Sequence variants of a minibinder against Streptomyces Immunity protein 26

The target is Immunity protein 26 from Streptomyces, and the sequence used here may represent a single domain of it. Its binding site combines an exposed strand edge with neighboring helices and loops that carry both charged and nonpolar side chains.

Target sequence: MLRKYGNGDVFSIPVTDEKKSIAQVVEKLRGNVLLAVFSELLDVDDSRDVESFELDQPIFLLETMDLRIKDGIWSALGNREVSRNIVPPEYKVWVEPPGEYRIQDIRGNVGVAISAQRASEMKLQKSFSPAVVEAALRGFHGFGPWRPAFDELTF

Starting 67-residue minibinder: MKTIKEILAEFKKDKEWRRLFRHLAKLKFDGELNIYLETNGKIYLVKADKKGRIIRVYEIKLIASKN

The predicted pose of the binder on its target:
């Protein structure tokens, strides 16, 4: 059964067999989501209301596949308005012709050209499998190693 | 060192990675896609072209850990 979801939906994410965390869909994309992940570490049987969570200061902001949302492995908790503090990232993309960097949004739309200096300060589009998100949560909370790739989940 | 063909054969054993590949083939990006994957305790960075074809795979190795 494939579950439906939308912007603002809040999910639990398994961290260990005994612990879970929470995340929120900031923006639904085609097959991907922009996901905000928070620092909450909860017992798996925690039943607190979605309104009780702090959702202004994510520890991660990243694109990921919606596979575990659709499978129900990331369990729906409710819907909350996305905080104004959470701003979708912009990426750089190399375009030939003519051979220049341009702005690219999270939906893949290509915009204006940017200077080499601005491009040096911007990141390429990137995405993470749900397994990487869970591994990074384990690393953040001390249940597993922090790997260099996990630095890329922040934006 | 494994080839891209060998790595792809390993990737095809994982349902999540098969769905990822199907998703990549549907994307319409002007540029490379950069996807971080985890399997069997290893982290990979996969670079795919705008048609979703894999052009390069990096393994990102953990050299040291406190835990």
């Amino acid at each position: 059964m494939l579950r439906k979801y939308g912007n603002g939906d809040v999910f639990s994410i398994p961290v260990t067999d005994e612990k879970k965390s929470i995340a929120q869909v900031v923006e639904k994309l085609r097959g991907n989501v922009l996901l905000a992940v928070f620092s909450e570490l909860l017992d798996v049987d925690d039943s607190r209301d979605v309104e009780s969570f702090e959702l202004d200061q994510p520890i991660f902001l990243l694109e990921t596949m919606d596979l575990r949302i659709k499978d129900g492995i990331w369990s729906a908790l409710g819907n909350r308005e996305v905080s104004r503090n959470i701003v979708p990232p912009e990426y750089k993309v190399w375009v030939e012709p003519p051979g220049e960097y341009r702005i690219q949004d999270i939906r893949g739309n290509v915009g204006v050209a940017i200077s080499a200096q601005r491009a040096s300060e911007m990141k390429l589009q990137k995405s993470f499998s749900p397994a990487v998100v869970e591994a990074a949560l384990r690393g953040f909370h001390g249940f597993g190693p922090w790997r260099p790739a996990f630095d890329e989940l922040t934006f | 060192m494994k080839t891209i063909k060998e790595i792809l054969a390993e990737f095809k054993k994982d349902k999540e990675w098969r769905r990822l590949f199907r998703h990549l083939a549907k994307l319409k990006f002007d540029g490379e896609l950069n996807i971080y994957l985890e399997t069997n305790g290893k982290i990979y960075l996969v670079k795919a072209d705008k048609k979703g074809r894999i052009i390069r795979v990096y393994e990102i190795k953990l050299i040291a850990s406190k835990n």

All structures and binding outcomes described here are computed, and none has been measured in an experiment.

In the starting model, binder Asn34 and Tyr36 pair the first strand with the target backbone at Ser127 and Ser129. The binder's second helix places Leu20 against target Met65, while its Glu16 and Arg19 form salt bridges with target Arg68 and Asp71. Each variant is built on and compared with the baseline, the best design up to that point. All mutations are in the binder.

The first variant, Asp30→Val with Asn34→Trp, ranks level with the start and is not retained. In the loop before the first strand, Val30 gives up the contact with target Val110. Trp34 loses the side-chain hydrogen bond to the backbone of target Gln125, but still lies against Lys126 and pairs with Ser127. Strand pairing uses main-chain atoms, which may explain why it survives so large a change in size.

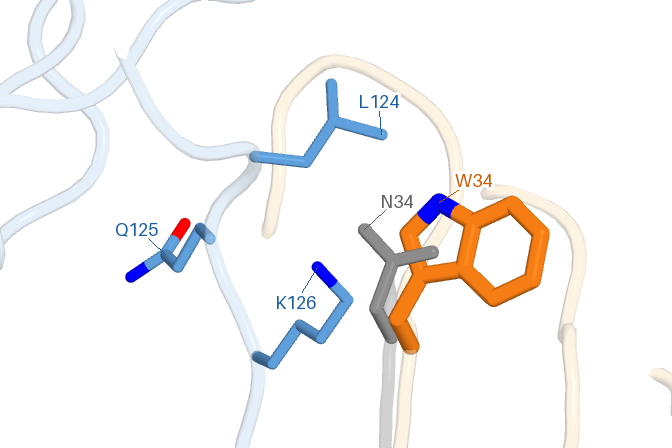
Asn34→Trp beside target Leu124, Gln125 and Lys126, with the old side chain in gray, the new one in orange and target residues in blue. These views use one predicted model apiece and draw its polar contacts as dashes; the description keeps to bonds found in a majority of the models.

Combining His23→Lys with Ser65→Leu lowers predicted affinity. On the second helix, His23 rests against target Gly31, whereas Lys23 reaches Leu67 and forms a salt bridge with Asp66. It also approaches target Lys70, where repulsion may offset that bridge. In the third strand, Leu65 loses a glancing contact with target Pro145, so either mutation could contribute.

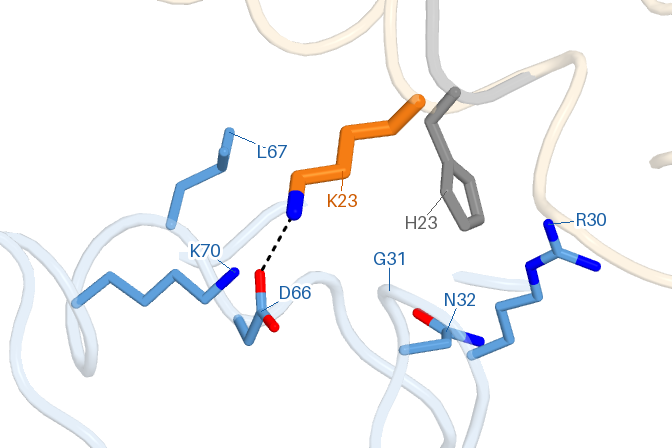
His23→Lys with target Gly31, Asp66, Leu67 and Lys70.

The variant carrying Tyr36→Thr and Ser65→Leu ranks far worse. In the baseline, the tyrosine lies against target Lys126, Phe128, Ala149 and Glu152, a surface that threonine is too short to cover. The variant has no reliably modelled binding position, so its contacts cannot be read. Because the preceding variant still docks with Leu65, loss of the ring is the likelier cause.

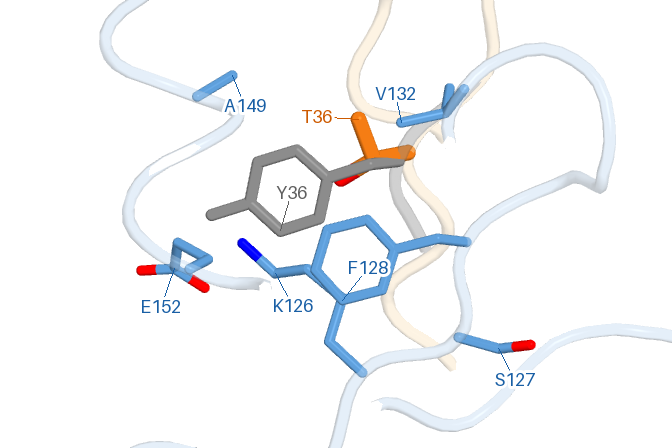
Tyr36→Thr among target Lys126, Phe128, Ala149 and Glu152.

With Leu20→Ile and Phe29→Arg, predicted affinity is higher, and both mutations enter the baseline. Loop residue Phe29 contacts target Gln125; Arg29 instead forms a salt bridge with Glu63, donates a hydrogen bond to the Ile106 backbone and lies against Gly108. Ile20 only grazes target Met65, where leucine sits more closely. The new polar contacts are a plausible source of the gain, although the two mutations are not tested separately.

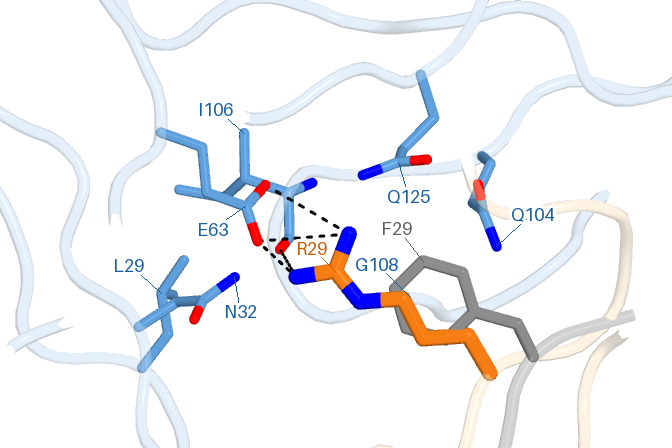
Phe29→Arg near target Glu63, Ile106, Gly108 and Gln125.

Asp30→Asn together with Val57→Ile leaves the ranking about the same, and the baseline stands. Asn30 stays against target Val110 and exchanges a hydrogen bond with Gln104 for one with the Gly108 backbone, apparently an even trade. Position 57, in the third strand, makes no lasting target contact with either side chain.

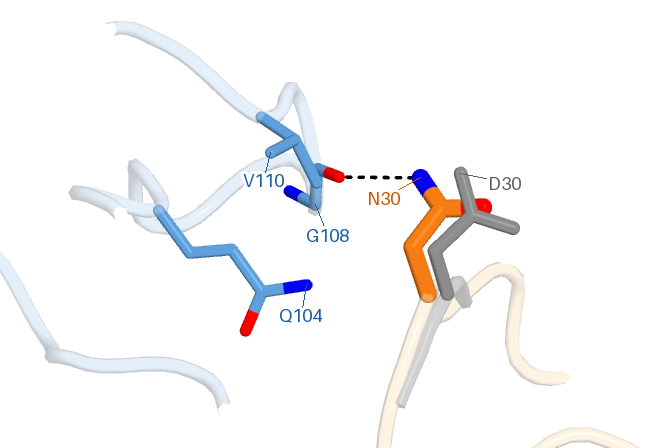
Asp30→Asn beside target Gln104, Gly108 and Val110.

Pairing Arg29→Lys with Asp30→Asn also has little effect on predicted affinity. Lys29 keeps the positive charge but none of the arginine's steady contacts, while Asn30 hydrogen-bonds to target Gln104 and the Gly108 backbone. Either these bonds compensate, or the salt bridge to target Glu63 contributes less than its appearance suggests.

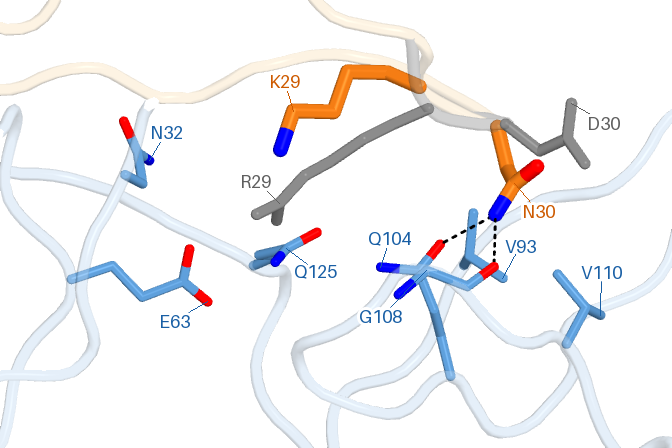
Arg29→Lys and Asp30→Asn with target Glu63, Gln104, Gly108 and Val110.

Asp30→His with Leu37→Lys is strongly disfavored by the calculation. No dependable complex emerges. In the baseline, Asp30 contacts target Gln104 and Val110, and Leu37 only brushes Ser129 and Val132. A charge replacing a nonpolar residue in the pairing strand might disturb the binder's fold or its docking, but an effect of His30 cannot be excluded.

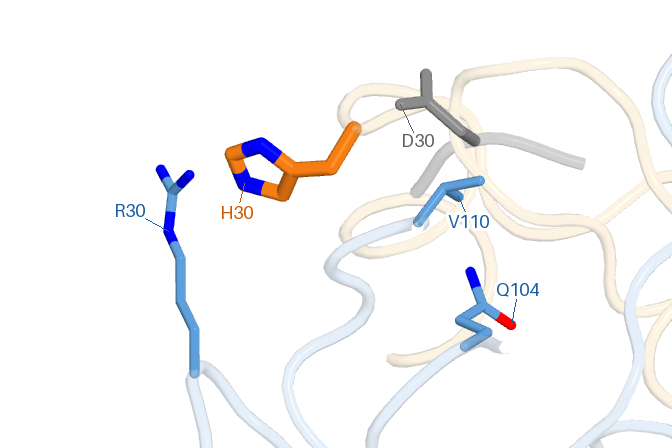
Asp30→His near target Arg30, Gln104 and Val110, with the variant superimposed on the baseline pose.

A variant with Arg29→Pro and Glu38→Met underperforms the baseline in silico. Pro29 has no stable contact with the target, and the backbone of neighboring Asp30 loses its hydrogen bond to target Gln104, possibly because proline restricts the loop. In the first strand, Met38 keeps the contact with target Ala131 but shifts from Val132 to Ala135. The share of each mutation is unresolved.

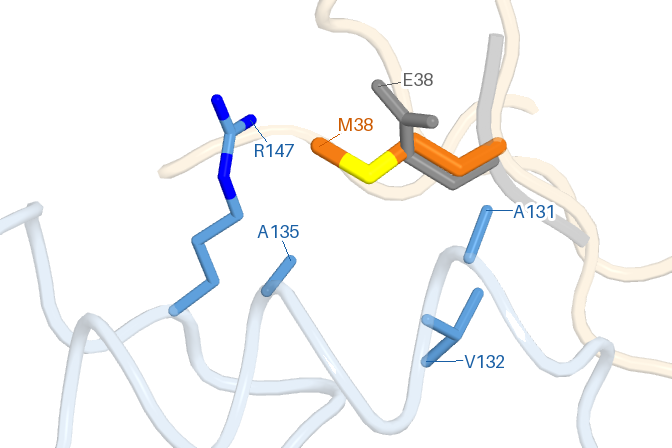
Glu38→Met beside target Ala131, Val132, Ala135 and Arg147.

Ile43→Phe and Lys61→Val together rank on a par with the baseline. In the second strand, Ile43 touches target Phe150, and the larger phenylalanine extends to Val132, Ala135 and Arg147 as well. Binder Glu38, however, loses contact with target Ala131 and Val132, and Val61 loses a marginal contact with Pro148. Packing seems to be redistributed with no net benefit.

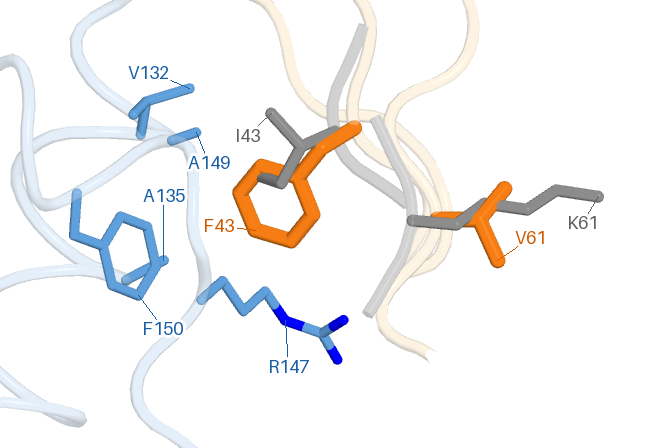
Ile43→Phe and Lys61→Val with target Val132, Ala135, Arg147 and Phe150.

Introducing Arg19→Ser and His23→Tyr into the second helix leaves predicted affinity essentially unchanged. Ser19 still meets target Leu67 but loses the salt bridge to Asp71. His23, which in this baseline hydrogen-bonds to target Gly31 and Asn32, gives way to a tyrosine that lies against Gly31 and Leu67 and bonds to Lys70. The original polar contacts therefore appear replaceable.

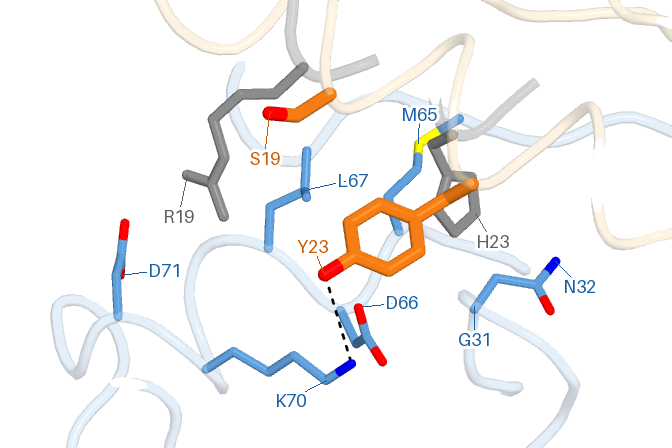
Arg19→Ser and His23→Tyr near target Gly31, Asn32, Leu67, Lys70 and Asp71.

The calculation shows no clear preference between the baseline and Tyr36→Phe with Glu38→Tyr. Phe36 retains the strand pairing and the contacts with target Lys126, Phe128 and Ala149, losing only Glu152. Tyr38 adds target Ala135 to the contacts with Ala131 and Val132. Set beside the threonine variant, this suggests that the ring at position 36 matters more than its hydroxyl.

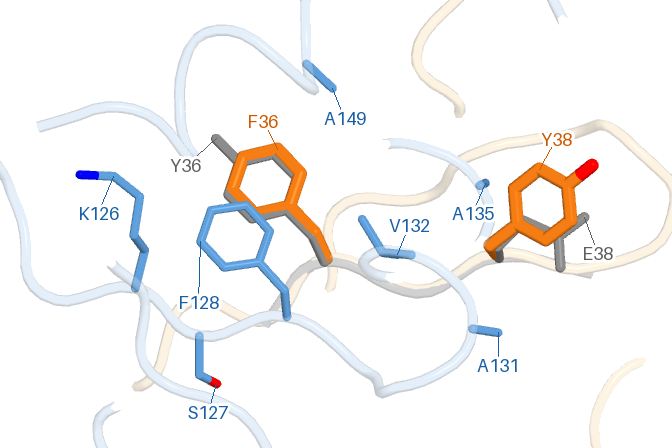
Tyr36→Phe and Glu38→Tyr with target Lys126, Phe128, Ala131, Val132, Ala135 and Ala149.

With Arg19→Val and Glu32→Arg, predicted affinity is much lower. Val19 keeps the contact with target Leu67 and loses the bridge to Asp71, but so does the tolerated Ser19. Position 32, in the first strand, only skims the target before and after. Elsewhere, binder His23 loses contacts with target Gly31 and Asn32, and binder Arg29 loses its bridge to Glu63. The charge reversal, or valine's poor fit to a helix, may shift the binder as a whole.

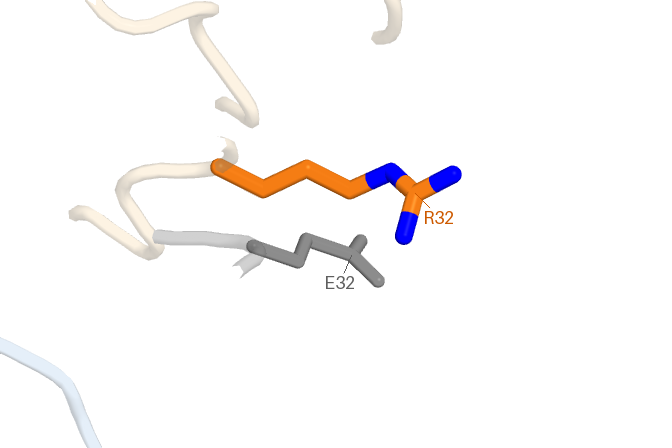
Glu32→Arg, with no target residue near enough to be drawn.

Arg29→Lys combined with Asn34→Ser ranks worse. Lys29 trades the arginine's contacts for a hydrogen bond to target Gln125. Ser34 maintains pairing with target Ser127 but loses the asparagine's hydrogen bonding to Gln125. Lys29 and a different replacement at position 34 are each tolerated in earlier variants, so the cost may come from serine itself or from weakening loop and strand contacts at once.

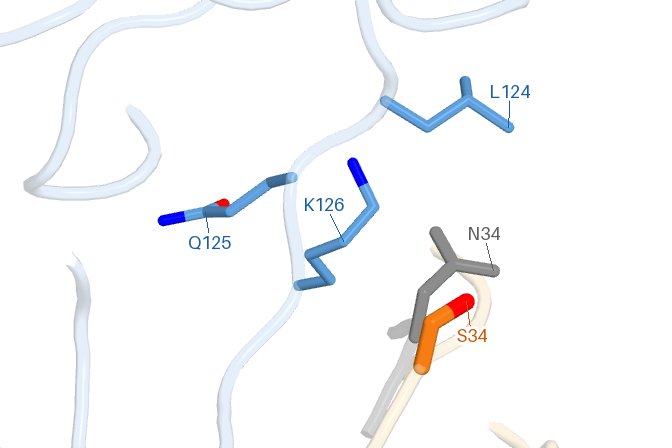
Asn34→Ser beside target Leu124, Gln125 and Lys126.

The variant with His23→Leu and Lys28→Gly is favored by the calculation and becomes the baseline. Leu23 gives up the histidine's hydrogen bonds and presents a nonpolar surface to target Met65. In the loop, Lys28 only grazes target Arg30, whereas Gly28 bonds to it through the backbone. Binder Ile20 also settles against target Leu67 and Ser129, and binder Glu16 against Pro130. Closer seating of the helix and removal of a positive charge near Arg30 may both help.

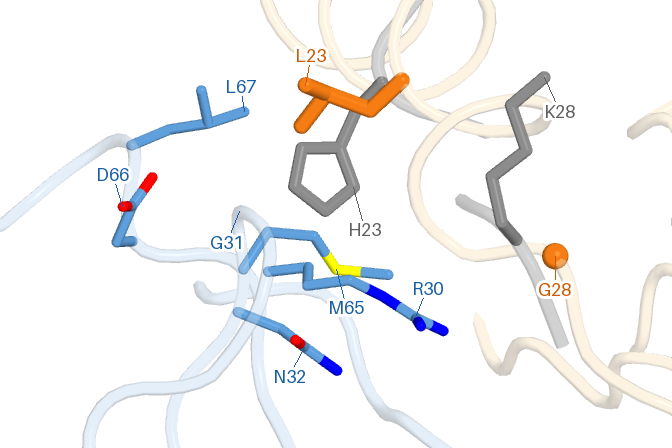
His23→Leu and Lys28→Gly near target Arg30, Gly31, Asn32 and Met65.

Trp17→Ile with Leu27→Asp outperforms this baseline in silico, and both mutations are carried forward. Position 17, on the second helix, has no persistent target contact in either form. Loop residue Asp27 loses the leucine's contact with target Asn32, and the bond from binder Gly28 to target Arg30 disappears. The contacts do not explain this gain.

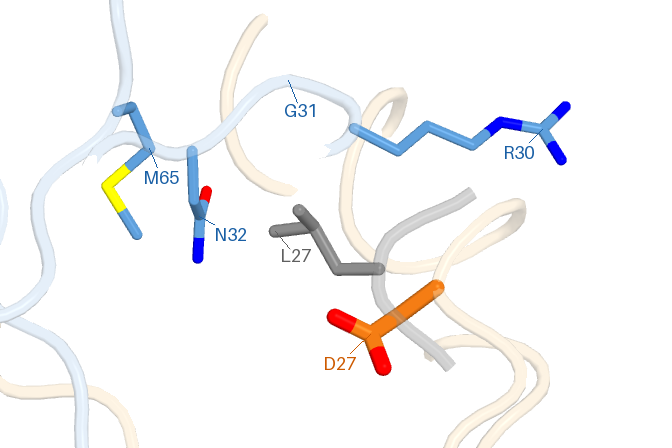
Leu27→Asp with target Arg30, Gly31, Asn32 and Met65.

For Arg19→Gln with Lys61→Arg, predicted affinity stays about the same, and the baseline is kept. Gln19 remains against target Leu67 without the salt bridge to Asp71, again suggesting that the bridge is dispensable. Arg61, like the lysine, lies at the limit of contact with target Pro148.

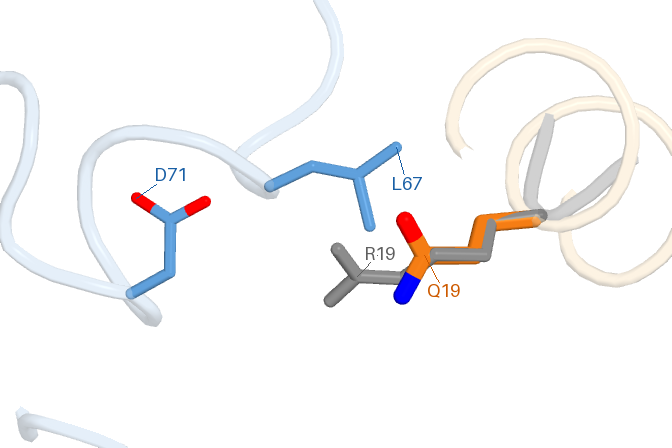
Arg19→Gln beside target Leu67 and Asp71.

Asp49→Ile together with Lys66→Leu ranks better and sets a new baseline. Near the binder's C terminus, Lys66 has no stable partner, whereas Leu66 rests on target Ala135, a nonpolar match. Binder Leu24 also gains contact with target Met65, and binder Arg29 lies closer along Ile106 and Arg107. Position 49, in the second strand, stays clear of the target, though it could contribute through the binder's fold.

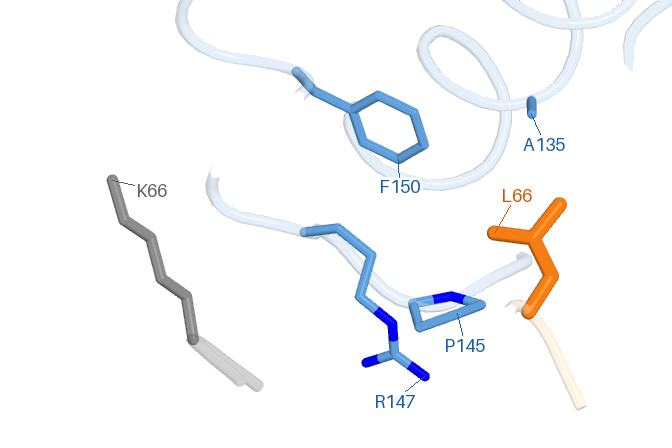
Lys66→Leu near target Ala135, Pro145, Arg147 and Phe150, with the previous binder superimposed on the new pose.

Arg29→Val with Ala64→Leu gives no appreciable change in rank and is not retained. Val29 touches only target Gly108, giving up the Glu63 salt bridge, and binder Leu23 and Leu24 lose contact with target Met65. In the third strand, Leu64 keeps the contact with target Arg147 and adds Phe150, which may balance these losses.

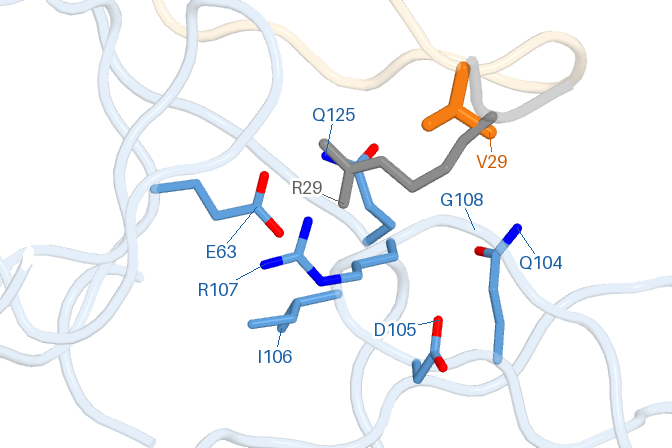
Arg29→Val among target Glu63, Ile106, Arg107 and Gly108.

The best design overall carries Trp17→Ile, Leu20→Ile, His23→Leu, Leu27→Asp, Lys28→Gly, Phe29→Arg, Asp49→Ile and Lys66→Leu. It ranks far better than the start, and its interface is predicted with confidence.

Final sequence: MKTIKEILAEFKKDKEIRRIFRLLAKDGRDGELNIYLETNGKIYLVKAIKKGRIIRVYEIKLIASLN

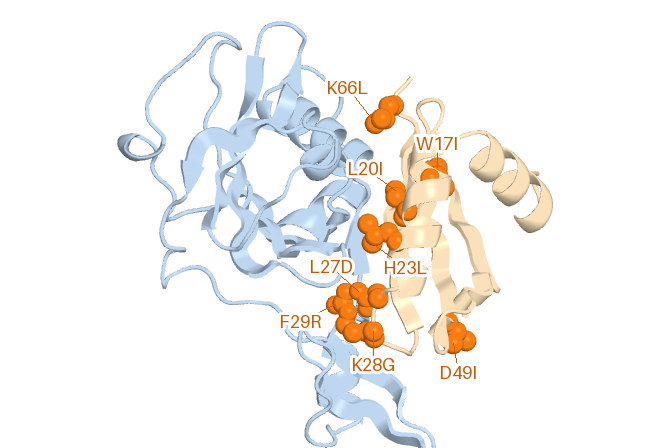
The final complex, with the target in pale blue, the binder in pale orange and side chains that differ from the start as orange spheres.

Taken together, the predictions favor a binder whose first strand pairs with target Gln125, Ser127 and Ser129 through positions 34 and 36. Asparagine suits position 34, and position 36 appears to need an aromatic ring, tyrosine or phenylalanine, over target Lys126 and Phe128. On the second helix, the favored design sets aliphatic residues at 20, 23 and 24 against the patch around target Met65 and Leu67. Binder Glu16 pairs with target Arg68 but is never varied, while position 19 accepts arginine, glutamine or serine.

In the binder's loops, the favored combination includes glycine at 28, leucine at 66 against target Ala135, and arginine at 29 facing target Glu63, although lysine or valine at 29 is tolerated alongside certain other mutations. The predictions most strongly disfavor variants with threonine at 36, lysine at 37 with histidine at 30, or arginine at 32 with valine at 19. Less severely, they disfavor Lys23 with Leu65, Pro29 with Met38, and Lys29 with Ser34. Because every variant changes two positions, these preferences are firmer for the pairs than for any single residue.